Substitutions in a minibinder against an MqsA family antitoxin

The binder covers a surface of the target made up of a loop bearing two neighboring aromatic residues, several strands, and a helix with both charged and nonpolar side chains. The target is a bacterial MqsA family antitoxin from a type II toxin-antitoxin system, or possibly one domain of it. All structures and effects on binding described here are computed, not measured.

Target sequence: MTGELENDRCYFCNGKLESKPATIPIVKNDTVVVIKNVPAQVCTQCGEAIMNSSIARNVDILLKQAYRLNSQVSVIGYAEALAHAV

Starting binder, 94 residues: NLFGNPPEALLKAGSEQALKIMMMYYLDEYLKIIKSKKLKKLFKKSFRKIFKSKDRKKRIKKLIKETKKINELLYMFHKKMLEVYSMVKKEPLN

Computed backbone of the complex, before any changes:
């Protein structure tokens, strides 16, 4: 499911967006959590993954769960991990 | 609290990608409550100006300077962004 943006332009550079799943690596110290297939929009100009507040909040939930496992590297699928989140 | 608790895991991460996601969270939340198309454009333009630099110190300086010139809602948004920077301890603020 794609995250809807209010005016479909990149928040960082105003470039055009394309709706495609994004892979988002989030570094914390010496750990990294890679969240695959995030329903963001990717800017064709600057490459940033743009997401609405609902998707961003879900990313936060997934990070919280990944951090509880204490792995140095975690690769998780957005939809699959959310189905198991609570 | 207007938008609930901040995204706590993103705050703890503190990296550039986590910061950008957190700032987009707040931008989108503010855009949802704004009814004026002109004011929405101002919010988006201000956000872009802040993020033109990749240097956090320059972003913070820009936020402080711009906060003196803006309407009430944009002031609150800029203040929230400054608050996020003060909570993120991965890079020095000066």
């Amino acid at each position: 499911m794609t995250g809807e943006l209010e005016n479909d332009r990149c928040y960082f550079c105003n470039g055009k967006l394309e709706s495609k799943p994004a892979t988002i690596p989030i570094v914390k110290n010496d750990t990294v959590v890679v969240i695959k297939n995030v329903p963001a929009q990717v800017c064709t100009q600057c490459g940033e993954a743009i997401m609405n507040s609902s998707i961003a909040r879900n990313v936060d939930i997934l990070l919280k769960q990944a951090y509880r496992l204490n792995s140095q590297v975690s690769v998780i699928g957005y939809a699959e991990a959310l189905a198991h989140a609570v | 609290n207007l938008f609930g608790n901040p995204p706590e895991a993103l705050l703890k991460a503190g990296s550039e990608q986590a910061l950008k996601i957190m700032m987009m969270y707040y931008l989108d939340e503010y855009l949802k409550i704004i009814k004026s198309k002109k004011l929405k454009k101002l919010f988006k333009k201000s956000f872009r100006k802040i993020f033109k630099s990749k240097d956090r110190k320059k972003r913070i300086k820009k936020l402080i300077k711009e906060t003196k010139k803006i309407n009430e809602l944009l002031y609150m948004f800029h203040k929230k962004m400054l608050e996020v920077y003060s909570m993120v301890k991965k890079e020095p603020l000066n």

In the starting model, the binder's first loop and helix 1 lie along target R57, D60, L63 and K64. Helix 2 crosses target Y11, F12, E48 and I50 to S53, and helix 3 flanks the loop carrying Y11 and F12. Each step modifies the running best, initially the starting binder, and is compared with it.

Step 1. Predicted binding to the target under D28L is greatly impaired. Binder D28, in helix 2, hydrogen bonds to target Y11 and to the side chain and backbone of S53, and rests against N52. With leucine there is no reliable model of the complex, so the new contacts cannot be described. A plausible inference is that a branched hydrocarbon fits poorly against this polar patch. The substitution is discarded.

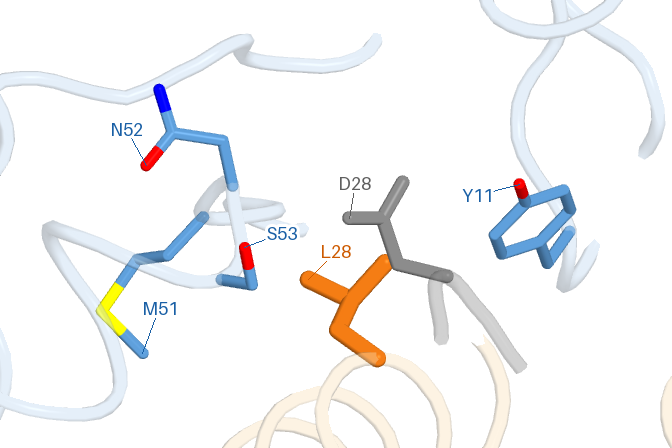
D28L beside target Y11, M51, N52 and S53, with the old side chain in gray, the new one in orange and target residues in blue. These views use one predicted model apiece and draw its polar contacts as dashes; a bond that most other predictions lack is treated as absent in the text.

Step 2. A13D, K20F and K44T together leave the binder a weaker binder by prediction. In helix 1, A13 only grazes the target, whereas aspartate hydrogen bonds to target Y67 and, through its backbone, to K28. In helix 2, F20 keeps the contact with target F12 but gives up the salt bridge to E48. In helix 3, T44 lies against target N7 as the lysine did. Binder S15 loses its hold on target V27, although binder K12 and R48 gain hydrogen bonds. The loss cannot be assigned to a single substitution, and none is kept.

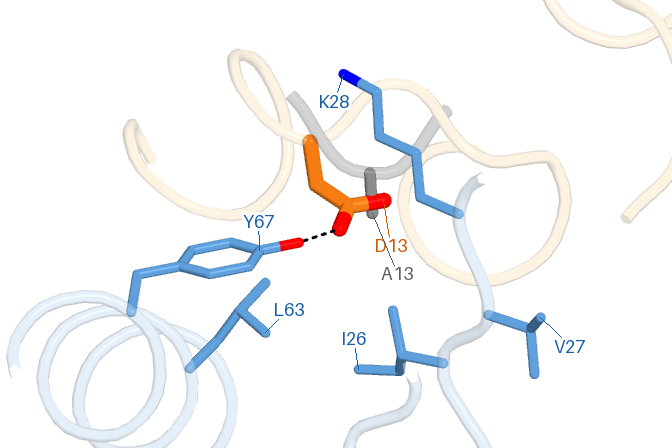
A13D with target I26, V27, K28, L63 and Y67.

Step 3. K20E is evaluated for its effect on binding to the target, and the computed call is unfavorable. Glutamate still lies against target F12, but where lysine paired with target E48, two negative charges now sit close together. Their repulsion is the likely cost, and the binder keeps K20.

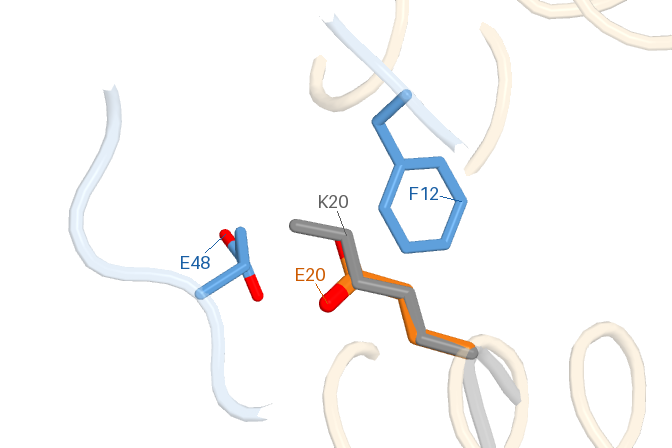
K20E with target F12 and E48.

Step 4. In the K89M variant, the modelled bond with the target is stronger than in the running best. Position 89 is in binder helix 5, and neither lysine nor methionine makes a stable contact with the target. Elsewhere, binder A9 stops packing against target D60 and Y67, though its backbone hydrogen bond to D60 remains. The contacts do not explain the gain. K89M is carried forward as the running best.

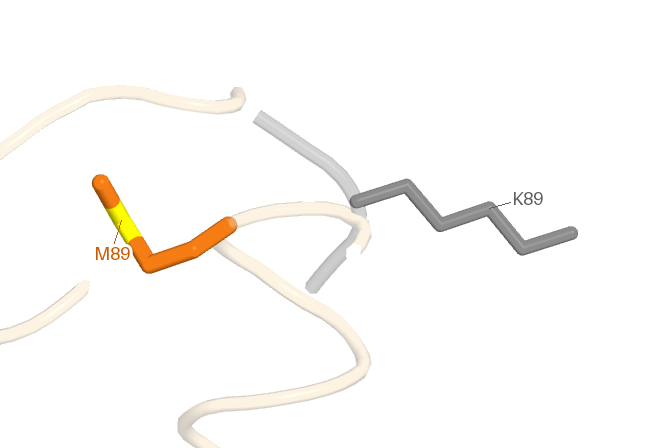
K89M, with the old binder laid onto the new pose and no target residue near enough to draw.

Step 5. Predicted binding under T67S is preserved. The substitution removes a methyl group and retains the hydroxyl at a position in binder helix 4 that has no lasting target contact before or after. The running best is unchanged.

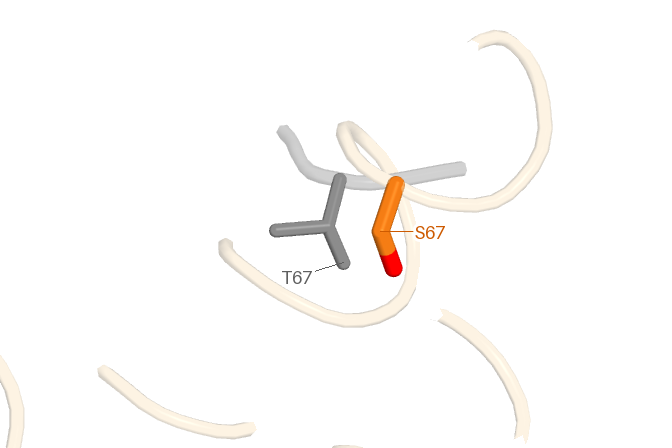
T67S, with no target residue close enough to be drawn.

Step 6. L42E leaves what is expected to be an equally good binder. Replacing a nonpolar side chain with a charged one is a substantial chemical change, but neither residue at this helix 3 position engages the target, which probably accounts for the indifference. L42E is not adopted.

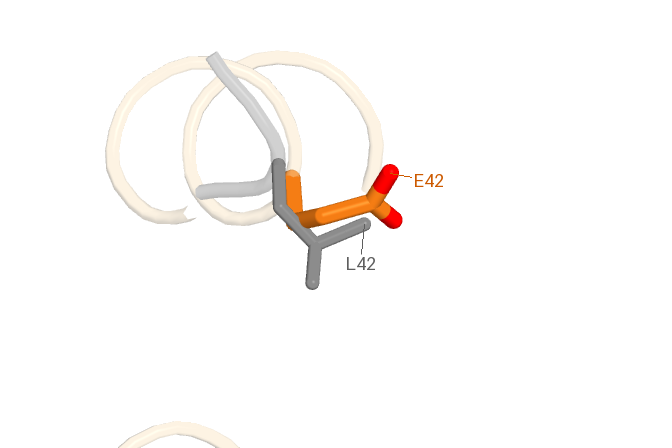
L42E, with no target residue within drawing range.

Step 7. For F51Y, the computed call on binding is neutral. Binder F51, in helix 3, sits against target F12. Tyrosine maintains that aromatic contact, and its hydroxyl allows a hydrogen bond to target E48. The new bond brings no evident benefit, perhaps because it only replaces bonds that both groups could make with water. The binder keeps F51.

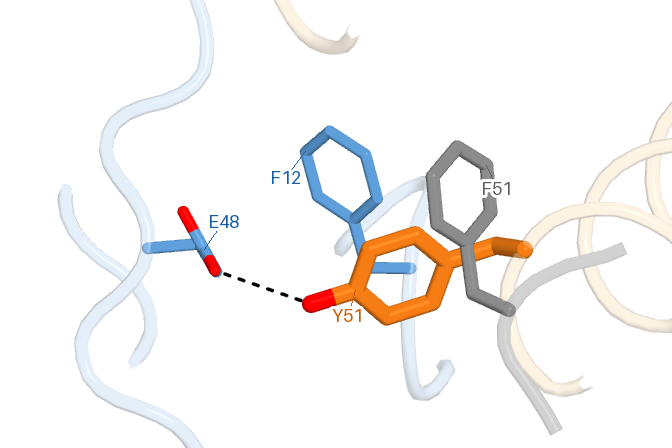
F51Y with target F12 and E48.

Step 8. In the variant carrying F3S, L10N and K40L, the predicted bond with the target is weaker than in the running best. Binder L10, in helix 1, packs against target D60 and L63 and makes a backbone hydrogen bond to D60; asparagine contacts only K64. Neighboring binder A9 also loses its bond to D60 and its contacts with L63 and K64. K40L, in helix 3, removes a salt bridge to target E6, and F3S removes a glancing contact between the first loop and target R57. Loosening of helix 1 is a reasonable explanation, but the three effects are not separated. All are dropped.

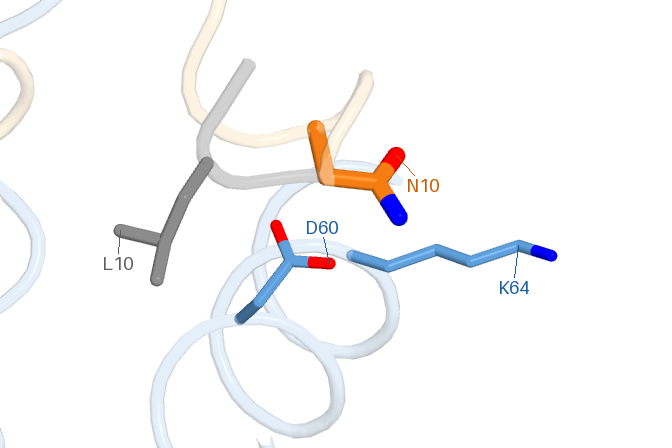
L10N with target D60 and K64, the old binder laid onto the new pose.

Step 9. Under G4M, M24S and D28G, modelled binding is preserved. Binder M24, in helix 2, lies against target Y11, F12 and I50, of which serine retains only Y11. G28 gives up the aspartate's hydrogen bonds and merely brushes Y11. Possibly in compensation, M4 in the first loop forms a backbone hydrogen bond to target R57, while binder L10 and Q17 gain contacts with target V59 and P25. The D28 bonds are thus dispensable in this combination, suggesting that the failure in step 1 owes more to leucine's nonpolar bulk than to their loss. The running best stands.

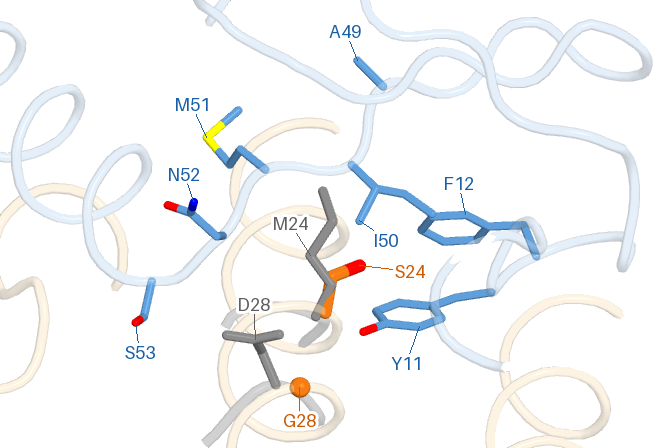
M24S and D28G with target Y11, F12 and A49 to S53.

Step 10. A9S, M24Q and K45E leave the binder about equally good in predicted affinity. In helix 1, S9 keeps the backbone bond to target D60 and the contact with K64, but not that with L63. Q24 stays against target Y11 and F12 and trades packing on I50 for hydrogen bonds to the backbone of A49 and M51, which may be a roughly even exchange. Position 45, in helix 3, is off the interface with either charge. None is carried forward.

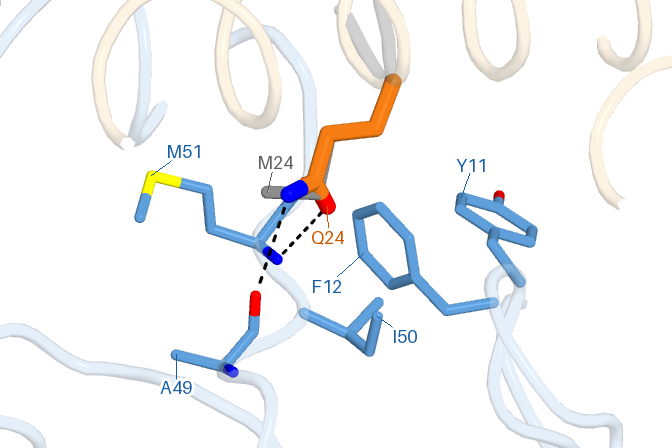
M24Q with target Y11, F12, A49, I50 and M51.

Step 11. P7I, E8R and Q17R are evaluated together, and the computed call on binding is strongly unfavorable. Previously, binder P7 rests on target D60 just before helix 1, the backbone of E8 hydrogen bonds to D60, and Q17 in helix 2 packs against target I24. None of the replacements holds a contact. The binder shifts on the target, and its N5 and A9 lose their backbone bonds to R57 and D60. Proline and glutamate both suit the start of a helix, so replacing them may disturb the geometry presented to D60, though Q17R could also be responsible. The variant is discarded.

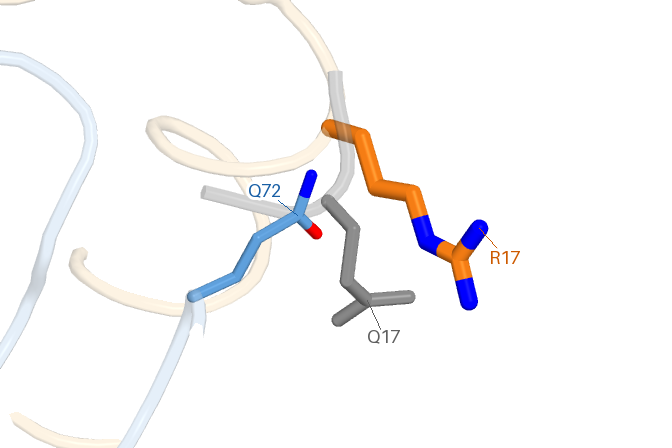
Q17R with target Q72, the old binder laid onto the new pose.

Step 12. With G4E, L10E and E29Q, the predicted bond with the target is much weaker than in the running best. E10 abandons the leucine's contacts with target D60 and L63, instead forming a salt bridge with target K28 and touching K64. Binder L11 takes over the packing on D60 and L63, and A9 loses its bond to D60, which suggests that helix 1 has been reseated. E4 loses the glycine's faint contact with target R57, while Q29 in helix 2 keeps the hydrogen bond to S53. As in step 8, a polar residue at position 10 accompanies a loss, but it is not tested alone. The set is rejected.

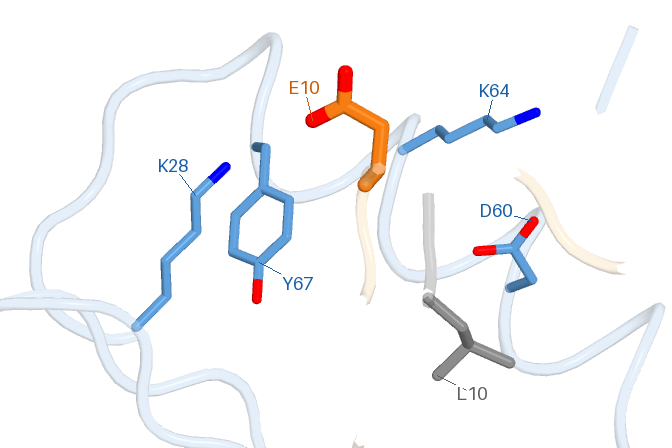
L10E with target K28, D60, K64 and Y67, the old binder laid onto the new pose.

Step 13. Computed binding under S15A is preserved. Binder S15, in the loop between helices 1 and 2, packs against target V27, whereas alanine only skims I26 and V27. The hydroxyl appears to contribute little at this strand. The running best retains S15.

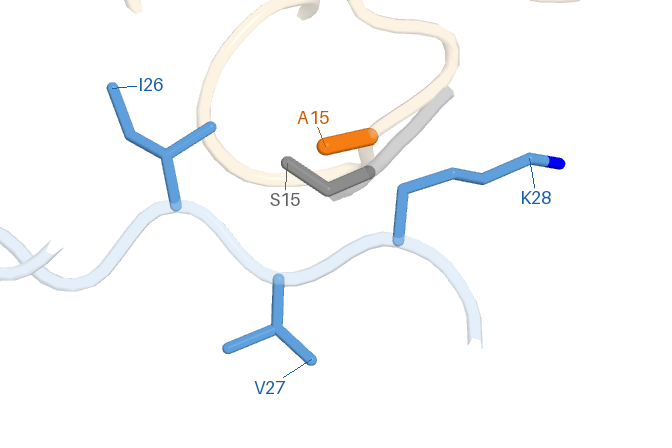
S15A with target I26, V27 and K28.

Step 14. K44Q leaves the binder's predicted strength about the same. Binder K44 lies against target N7, and glutamine keeps that contact while adding a hydrogen bond to it. As in step 7, an extra polar bond yields no clear gain, and the substitution is not kept.

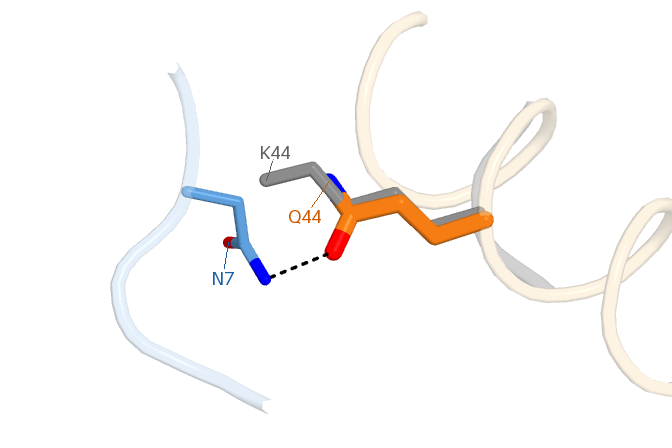
K44Q with target N7.

Step 15. For K20A, the computed call on binding is neutral. Alanine still touches target F12 but cannot form the salt bridge to E48. The bridge therefore seems to be worth little, which supports charge repulsion as the cause of the loss in step 3. K20 remains in the running best.

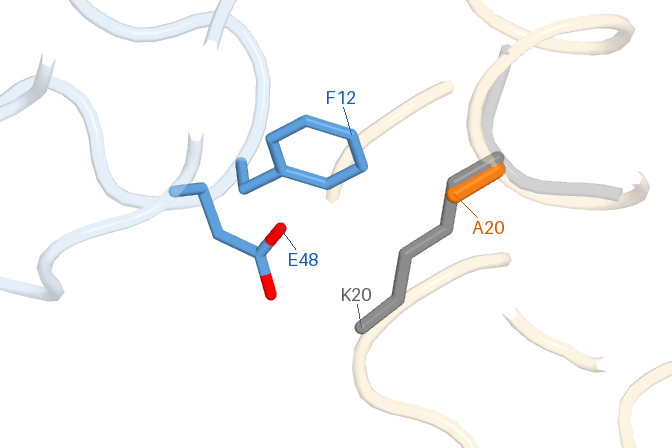
K20A with target F12 and E48.

Step 16. In the variant carrying M24F, F47Y and F51A, the modelled bond with the target is stronger than in the running best. F24 keeps the methionine's contacts with target Y11 and I50, leaves F12, and reaches L5 and M51. In helix 3, Y47 packs on Y11 alone, where phenylalanine also touched F12, and the small A51 contacts both rings. Binder K44 gains a salt bridge to target D8, and R48 a hydrogen bond to the backbone of target R9. Binder D28 loses its bond to Y11, L31 its contact with Y11, and R48 its contact with F12. Adding a ring at position 24 while removing one at 51 may let the binder settle better around the aromatic loop, but the credit belongs to the set. All three are carried forward.

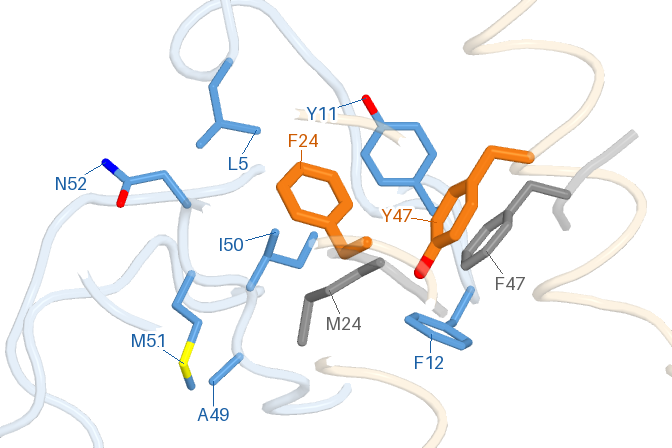
M24F and F47Y with target L5, Y11, F12 and A49 to N52.

The best design overall is that of step 16, which differs from the start by M24F, F47Y, F51A and K89M. Its modelled interface is confident, and its predicted binding is far better than that of the starting binder.

Final binder: NLFGNPPEALLKAGSEQALKIMMFYYLDEYLKIIKSKKLKKLFKKSYRKIAKSKDRKKRIKKLIKETKKINELLYMFHKKMLEVYSMVMKEPLN

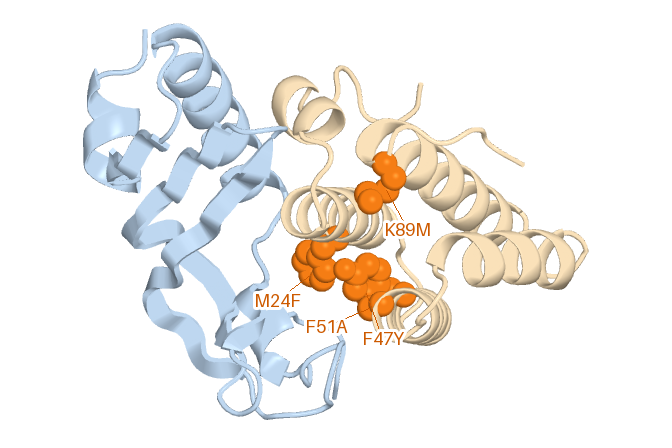
The final complex, with the target in pale blue, the binder in pale orange and the side chains that differ from the start as orange spheres.

The predictions favor a binder that holds both the target's aromatic loop and its D60 helix. Around target Y11, F12, I50 and M51, the preferred combination is an aromatic residue at binder position 24, tyrosine at 47 and a small residue at 51, with K44 and R48 supplying polar contacts to the loop. At the helix, they favor keeping binder P7, E8 and a nonpolar L10, with the backbone at the start of helix 1 bonded to target D60. Every variant that loses the bond from binder position 9 to D60 is predicted to bind worse, although each carries several substitutions.

Near target N52 and S53, aspartate suits binder position 28 and glycine is tolerated in one combination, but leucine is best avoided. Binder position 20 accepts lysine or alanine, whereas a negative charge facing target E48 is disfavored. Added hydrogen bonds to target N7 or E48 offer no predicted gain on their own. Methionine is favored at binder position 89, for reasons the interface does not reveal.